The target is the sulfurtransferase-like selenium metabolism protein YedF, from Bacteroidota.

Target sequence: MSKEINSKIAIIINRHGMGEGAKELTHTLVKNYLTLLLSENHVPSYICLYADGVKFACTGSNVIEELNALEQAGSKIVICKTCLLFNNLLEDVQTGTIGTMLDIIDVQQNSTKVITL

Starting minibinder sequence: GIIIKYILIKIISKIVYKITKKKIKKIKKKNKGKGNGEEENEEIEKVIKKVRKIERILIKIVLLLL

Predicted structure:
């Protein structure tokens, strides 16, 4: 068995969607991705949201429940404060933890694998 | 069972949301006309961080007890 700390995986979401395409499709892809992480027990150590990706942690997102479930399963969800302020979303945060770019850098530097959606 | 857990978690989130909005409304009223937007945002951030911490704990209690 591999050691858990050696398998620290960080998921980065830095756009309001996954891939290129119609908004409905790219949002559905994010939801499917997070749902499958849960059902396949591939719970990442971290999920970092910045730029437009912060919208997924805010009111109106289609993935609040999935993010909450991942958080309860052990993921630390870090949301970029600067990005929230720019988008006027600070008061709309529904899940995760507000952090800084330094927090996100630290996650990226200390994770064994970093996957950007 | 699991349906009751899900209902309780939804209720907790709704209550937390209402409390958060009331606290933010008070912060905005207190800072109205003072031109201190940066300080206002710091106060709002503090509330959200505290409320999210409490919500996480409450949800965990529901999941462990039920």
């Amino acid at each position: 068995m591999s050691k858990e700390i050696n398998s620290k995986i960080a998921i980065i979401i830095n756009r309001h969607g996954m891939g290129e395409g119609a908004k409905e499709l790219t949002h559905t892809l994010v939801k499917n991705y997070l749902t499958l992480l849960l059902s396949e027990n591939h719970v990442p150590s971290y999920i970092c949201l910045y730029a437009d990706g912060v919208k997924f942690a805010c009111t109106g997102s289609n993935v609040i429940e999935e993010l909450n479930a991942l958080e309860q399963a052990g993921s630390k969800i870090v949301i970029c404060k600067t990005c929230l302020l720019f988008n006027n979303l600070l008061e709309d945060v529904q899940t995760g933890t507000i952090g800084t770019m330094l927090d996100i850098i630290d996650v990226q530097q200390n994770s064994t694998k970093v996957i950007t959606l | 069972g699991i349906i009751i857990k899900y209902i309780l978690i939804k209720i907790i989130s709704k209550i937390v949301y209402k409390i958060t909005k009331k606290k933010i409304k008070k912060i905005k009223k207190k800072n109205k006309g003072k031109g201190n937007g940066e300080e206002e945002n710091e106060e709002i951030e503090k509330v959200i961080k505290k409320v999210r911490k409490i919500e996480r704990i409450l949800i965990k209690i529901v999941l462990l007890l039920l």

All structures and binding outcomes here are computational predictions, and none has been measured.

## Variant 1: Ile44→Tyr, Glu45→Asp, Arg56→Lys

All three substitutions fell in the binder's second helix. Ile44 had rested against the target's Leu90 and Glu91, Glu45 had formed a salt bridge with Lys81, and Arg56 had paired with Glu71 while hydrogen bonding to Gln72, Gly96 and Thr97.

This sequence was predicted to bind far more loosely than the starting one, which remained the working design. No reliable bound structure emerged. Crowding by tyrosine or the shorter reach of aspartate and lysine could each have contributed.

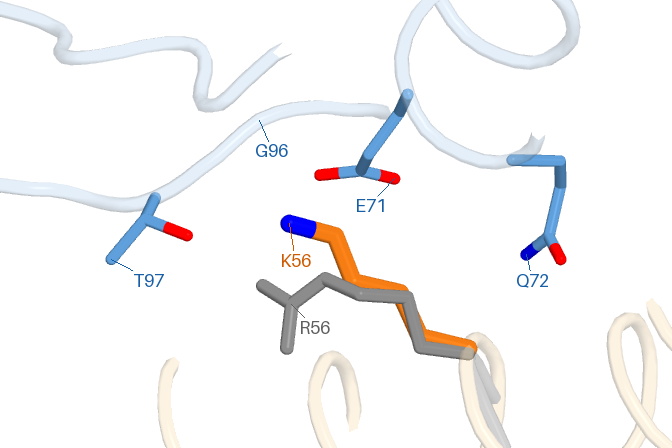
Arg56→Lys overlaid on the earlier pose, with the old side chain in gray, the new one in orange, and target Glu71, Gln72, Gly96 and Thr97 in blue. In every panel, a dashed line is a polar contact in that particular model; the text counts only contacts that most of the models share.

## Variant 2: Asn41→Asp, Ile44→Phe, Leu63→Gln

Along the same helix, Asn41 had touched target Leu85 and Leu90, Ile44 had met Leu90 and Glu91, and Leu63 had leaned on Gln72.

The variant was modelled as engaging the target far less strongly than the working design did, and its placement was uncertain. An aromatic ring at position 44 was again a suspect, but the three effects could not be separated.

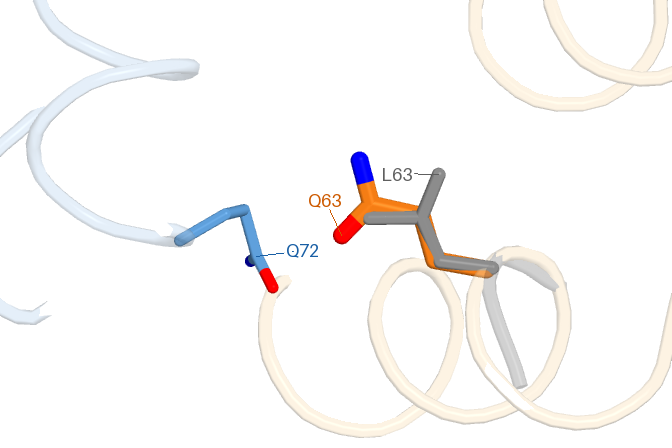
Leu63→Gln overlaid on the earlier pose, beside target Gln72.

## Variant 3: Lys10→Leu

Lys10, in the binder's first helix, had formed a salt bridge with target Glu65.

When leucine was introduced there, predicted binding declined sharply, leaving no dependable pose. Leucine cannot pair with a carboxylate, so the lost charge was the likely cause.

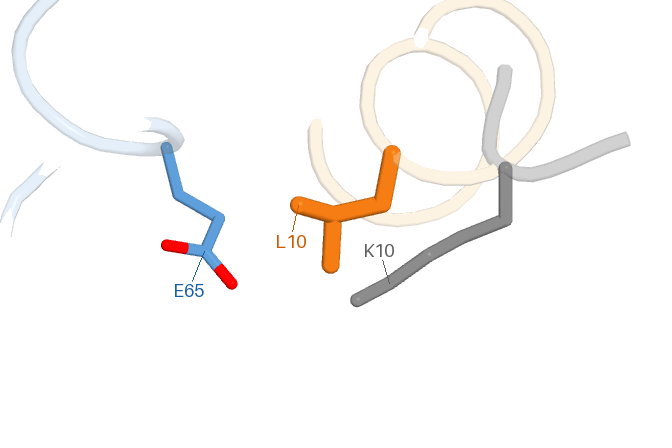
Lys10→Leu beside target Glu65.

## Variant 4: Asn41→Glu, Ile59→Val, Ile61→Pro

In the second helix, Asn41 had sat against target Leu85 and Leu90, and Ile59 against Gln72. Ile61 had made no consistent contact.

The computed verdict was much weaker binding, with no settled arrangement of the two proteins. Proline interrupts a helix's backbone hydrogen bonds and may have distorted this one, though it was not tested alone.

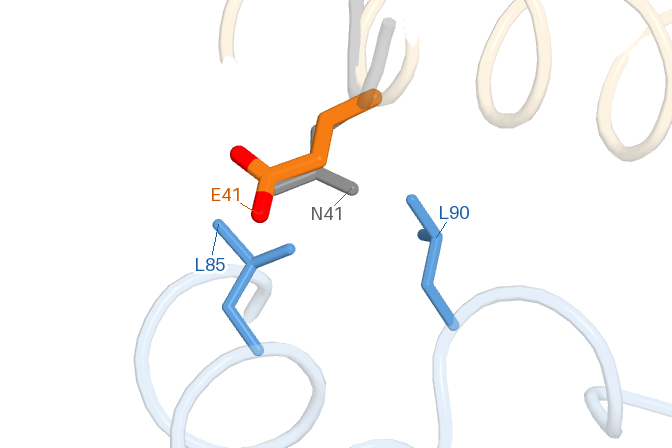
Asn41→Glu beside target Leu85 and Leu90.

## Variant 5: Lys10→Thr, Ile48→Glu, Leu63→Phe

Binder Lys10 had paired with target Glu65, and Leu63 had touched Gln72. Ile48, in the second helix, had nestled among the target's Leu90, Glu91, Val93 and Ile98.

The binder bearing these substitutions fell far short of the working design in the prediction and could not be placed reliably. Losing Lys10 had already been costly by itself, and putting an acid into a largely hydrophobic patch beside Glu91 plausibly added a penalty.

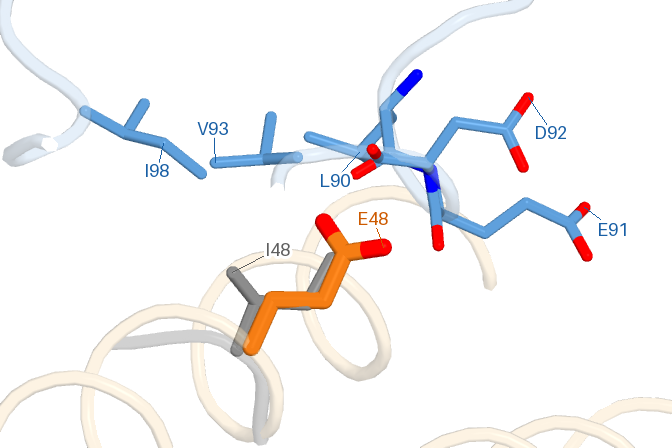
Ile48→Glu overlaid on the earlier pose, among target Leu90, Glu91, Asp92, Val93 and Ile98.

## Variant 6: Arg52→His

From the second helix, Arg52 had made a salt bridge to target Glu71, lain against Thr95 and hydrogen bonded to the backbone of Gly96.

The sequence containing histidine was predicted to bind more loosely. His52 kept only the Thr95 contact, and binder Glu45 lost touch with target Leu90. Shorter and mostly uncharged, histidine probably could not replace arginine's polar links.

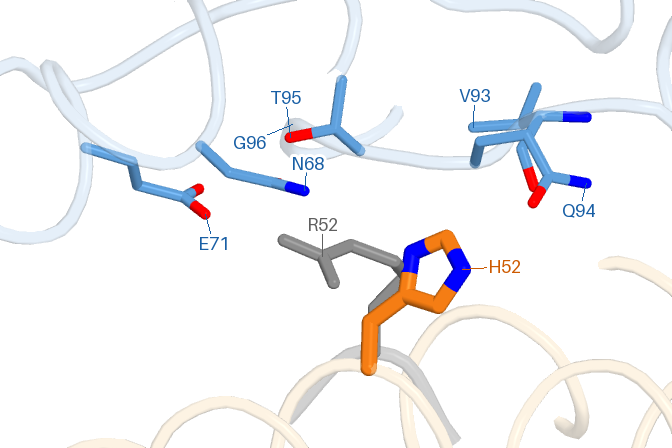
Arg52→His with target residues including Glu71, Thr95 and Gly96.

## Variant 7: Tyr6→Lys, Ile48→Tyr, Ile59→Thr

Tyr6, in the first helix, had no regular partner on the target. Ile48 had occupied the patch around target Leu90, Val93 and Ile98, and Ile59 had touched Gln72.

This variant was expected to engage the target far less strongly than the working design, and it yielded no trustworthy complex. Tyrosine may have been too bulky at position 48, although the other substitutions could share the blame.

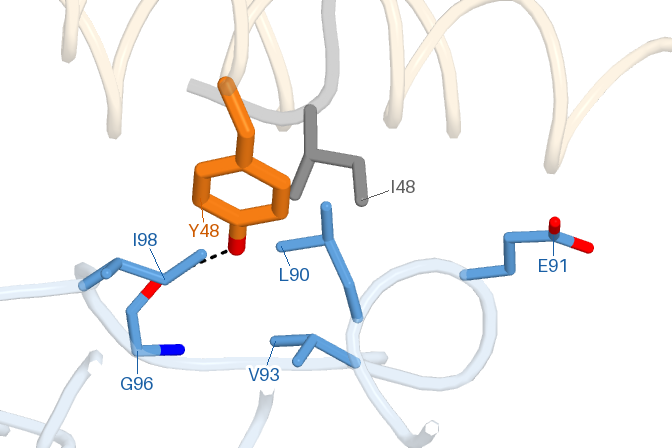
Ile48→Tyr among target Leu90, Glu91, Val93, Gly96 and Ile98.

## Variant 8: Lys21→Glu

Lys21, in the first helix, had formed salt bridges with target Glu91 and Asp92, plus a hydrogen bond to the Glu91 backbone.

With glutamate in its place, computed binding dropped steeply and the pose became uncertain. Reversing the charge next to two acidic residues probably turned attraction into repulsion.

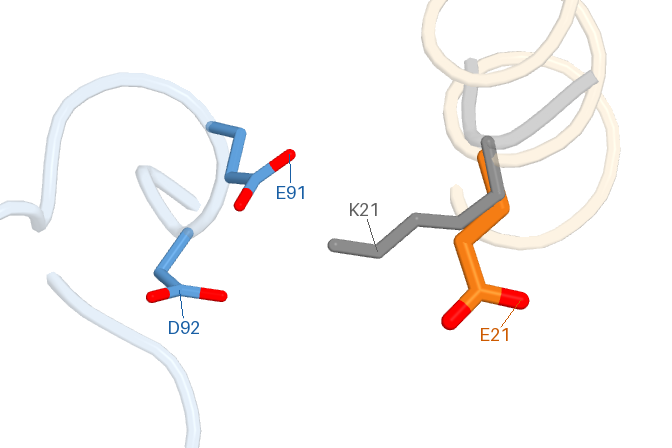
Lys21→Glu beside target Glu91 and Asp92.

## Variant 9: Arg56→His

Binder Arg56 had linked target Glu71, Gly96 and Thr97, while its backbone hydrogen bonded to Gln72.

The prediction was weakened binding relative to the working design. His56 only grazed Glu71, and the salt bridge and hydrogen bonds were gone. As at position 52, histidine seemed to lack the necessary reach and charge.

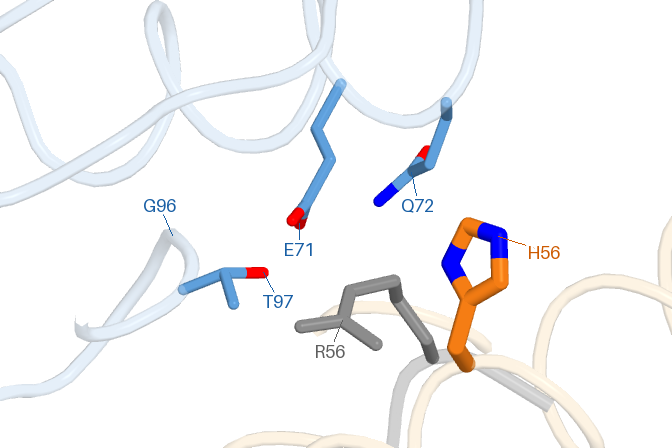
Arg56→His with target Glu71, Gln72, Gly96 and Thr97.

## Variant 10: Arg56→Trp

The same arginine, with its polar network around target Glu71, was next exchanged for tryptophan.

The binder bearing Trp56 was predicted to underperform the working design, and no clear bound position emerged. With both a small and a large ring falling short, size alone apparently could not stand in for arginine's charged, hydrogen-donating tip.

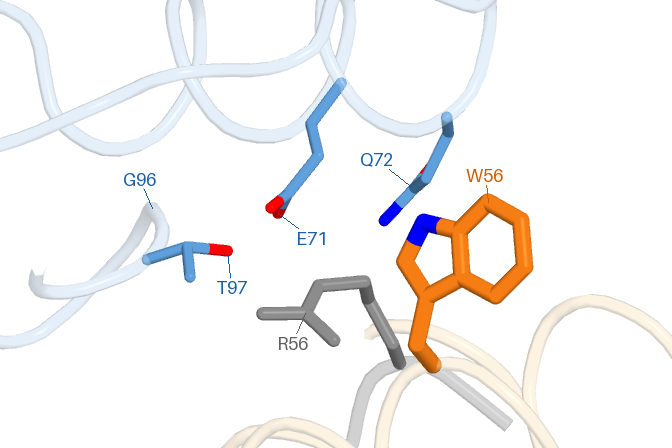
Arg56→Trp with target Glu71, Gln72, Gly96 and Thr97.

## Variant 11: Lys28→Tyr

Lys28, further along the first helix, had made a salt bridge with target Glu91.

The tyrosine-containing sequence bound far more loosely in the model, without a convincing pose. As at positions 10 and 21, removing a positive charge that faced an acidic target residue was the likely problem.

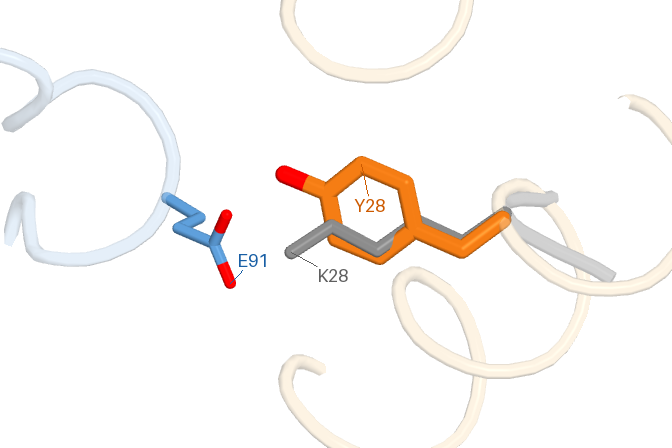
Lys28→Tyr overlaid on the earlier pose, beside target Glu91.

## Variant 12: Ile2→Asn

Ile2 lay in a loop at the binder's N-terminus and had no lasting contact with the target.

The Asn2 variant was predicted to engage the target more strongly, and it became the working design. Asparagine made no lasting contact either, so the interface contacts did not explain the gain.

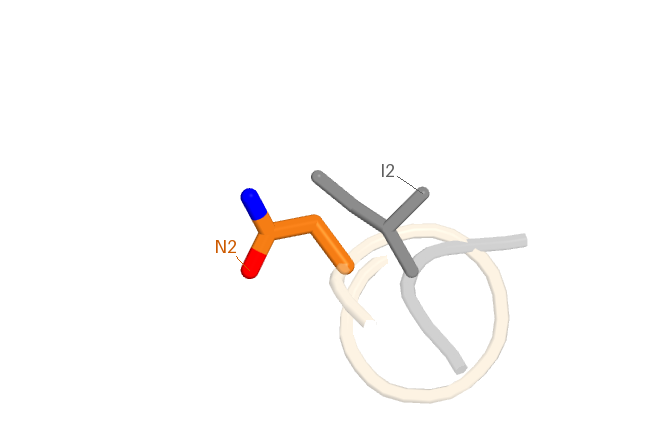
Ile2→Asn, with no target residue near enough to show.

## Variant 13: Asn41→Asp

Binder Asn41, which had rested on target Leu85 and Leu90, was this time changed alone.

When aspartate was introduced, predicted binding held about steady, and the working design kept asparagine. Asp41 touched the same leucines, probably because the two side chains are so alike in shape. This suggested that variant 2 had suffered mainly from its other substitutions.

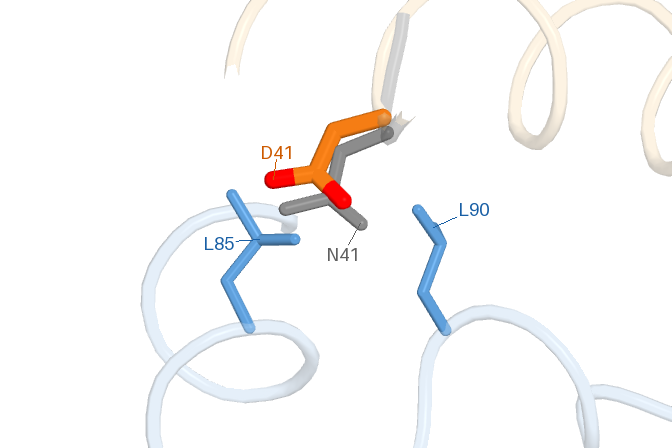
Asn41→Asp beside target Leu85 and Leu90.

## Variant 14: Arg52→Ile

Isoleucine replaced binder Arg52, the partner of target Glu71, Thr95 and Gly96.

The calculation returned greatly weakened binding and no reliable complex. Isoleucine's side chain offers neither charge nor hydrogen bonds, so this result, like the histidine one, pointed to a need for long polar reach here.

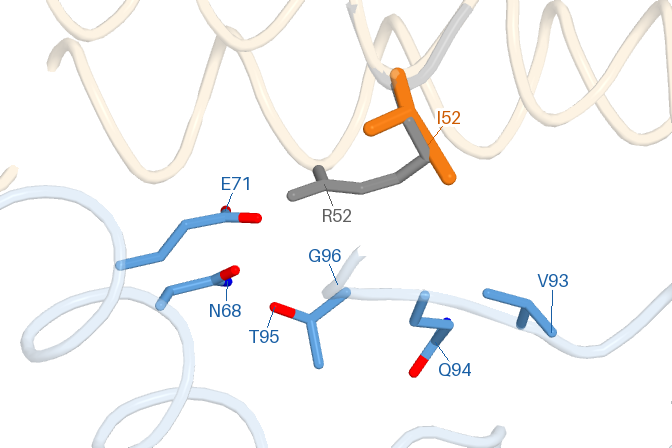
Arg52→Ile overlaid on the earlier pose, with target residues including Glu71, Thr95 and Gly96.

## Variant 15: Ser13→Arg, Tyr17→Lys, Ile59→Val

In the first helix, Ser13 had lacked a steady partner and Tyr17 had lain against target Gln94. In the second, Ile59 had touched target Gln72.

The binder bearing all three outperformed the working design in the prediction and replaced it. Arg13 hydrogen bonded to target Asn68 and Gln72, Lys17 only brushed Gln94, and Val59 stayed against Gln72. Binder Lys21 lost its salt bridge to Asp92. Arginine's reach was a plausible source of the gain, but no variant isolated it.

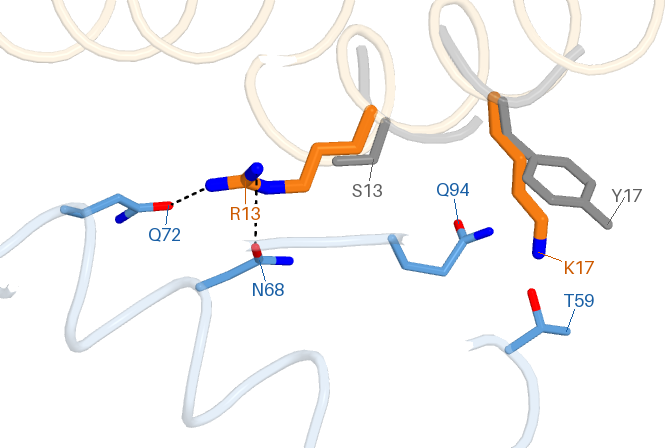
Ser13→Arg and Tyr17→Lys with target Thr59, Asn68, Gln72 and Gln94.

## Variant 16: Lys49→Asn

Lys49, in the second helix, had lain against target Ile98 without forming a salt bridge.

The sequence containing Asn49 was predicted to bind more tightly and became the working design. Asparagine kept the contact and added a hydrogen bond to the Ile98 backbone, which probably explained the improvement.

Other contacts shifted too. Binder Lys28 and Glu45 settled against target Glu91 and Ile98 respectively, Glu45 and Ile48 lost contact with target Leu90, and Arg13 gave up its hydrogen bond to Asn68.

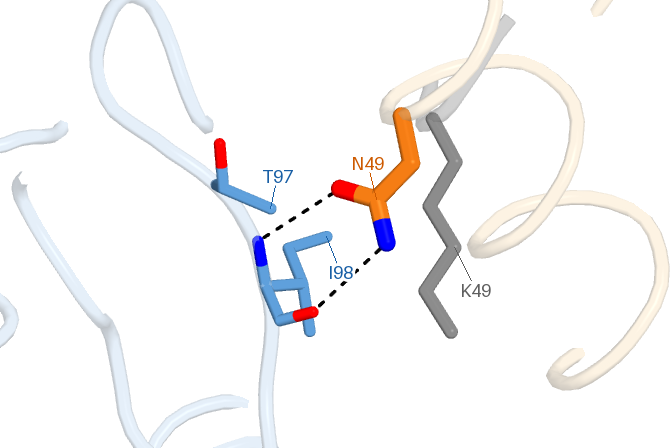
Lys49→Asn beside target Thr97 and Ile98.

## The final design and what YedF wants

The best design carried Ile2→Asn, Ser13→Arg, Tyr17→Lys, Lys49→Asn and Ile59→Val. It was predicted to bind far better than the starting sequence, with a confidently modelled interface.

Final sequence: GNIIKYILIKIIRKIVKKITKKKIKKIKKKNKGKGNGEEENEEIEKVINKVRKIERILVKIVLLLL

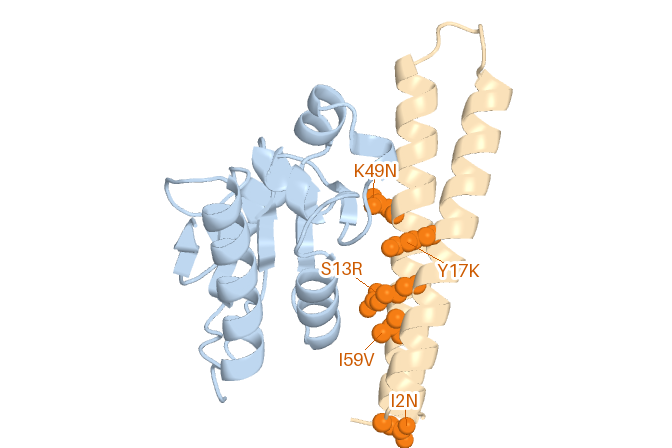
The final complex, with the target in pale blue, the binder in pale orange and the side chains that differ from the start as orange spheres.

The predictions favor a binder whose second helix carries most of the interface. Arginines at 52 and 56 pair with target Glu71 and hydrogen bond to Gly96 and Thr97, and every replacement of either did worse. Isoleucines at 44 and 48 cover target Leu90, Val93 and Ile98, and Glu45 pairs with Lys81, although these three were only changed in combinations. Position 49 favors asparagine, which can bond to the target's backbone. Position 41 accepts asparagine or aspartate, while Val59 and Leu63 provide aliphatic contact with target Gln72.

On the first helix, the predictions favor positive side chains. Lys28 pairs with target Glu91, which Ile24 also touches, and Arg13 reaches Asn68 and Gln72. Lys10 and Lys21 mattered in the starting design, though neither was among the final contacts.

The clearest things to avoid are removing or reversing the charges at 10, 21 and 28 and replacing Arg52 or Arg56. More tentatively, the predictions disfavor aromatic rings at 44 or 48, an acid at 48, and proline within the second helix.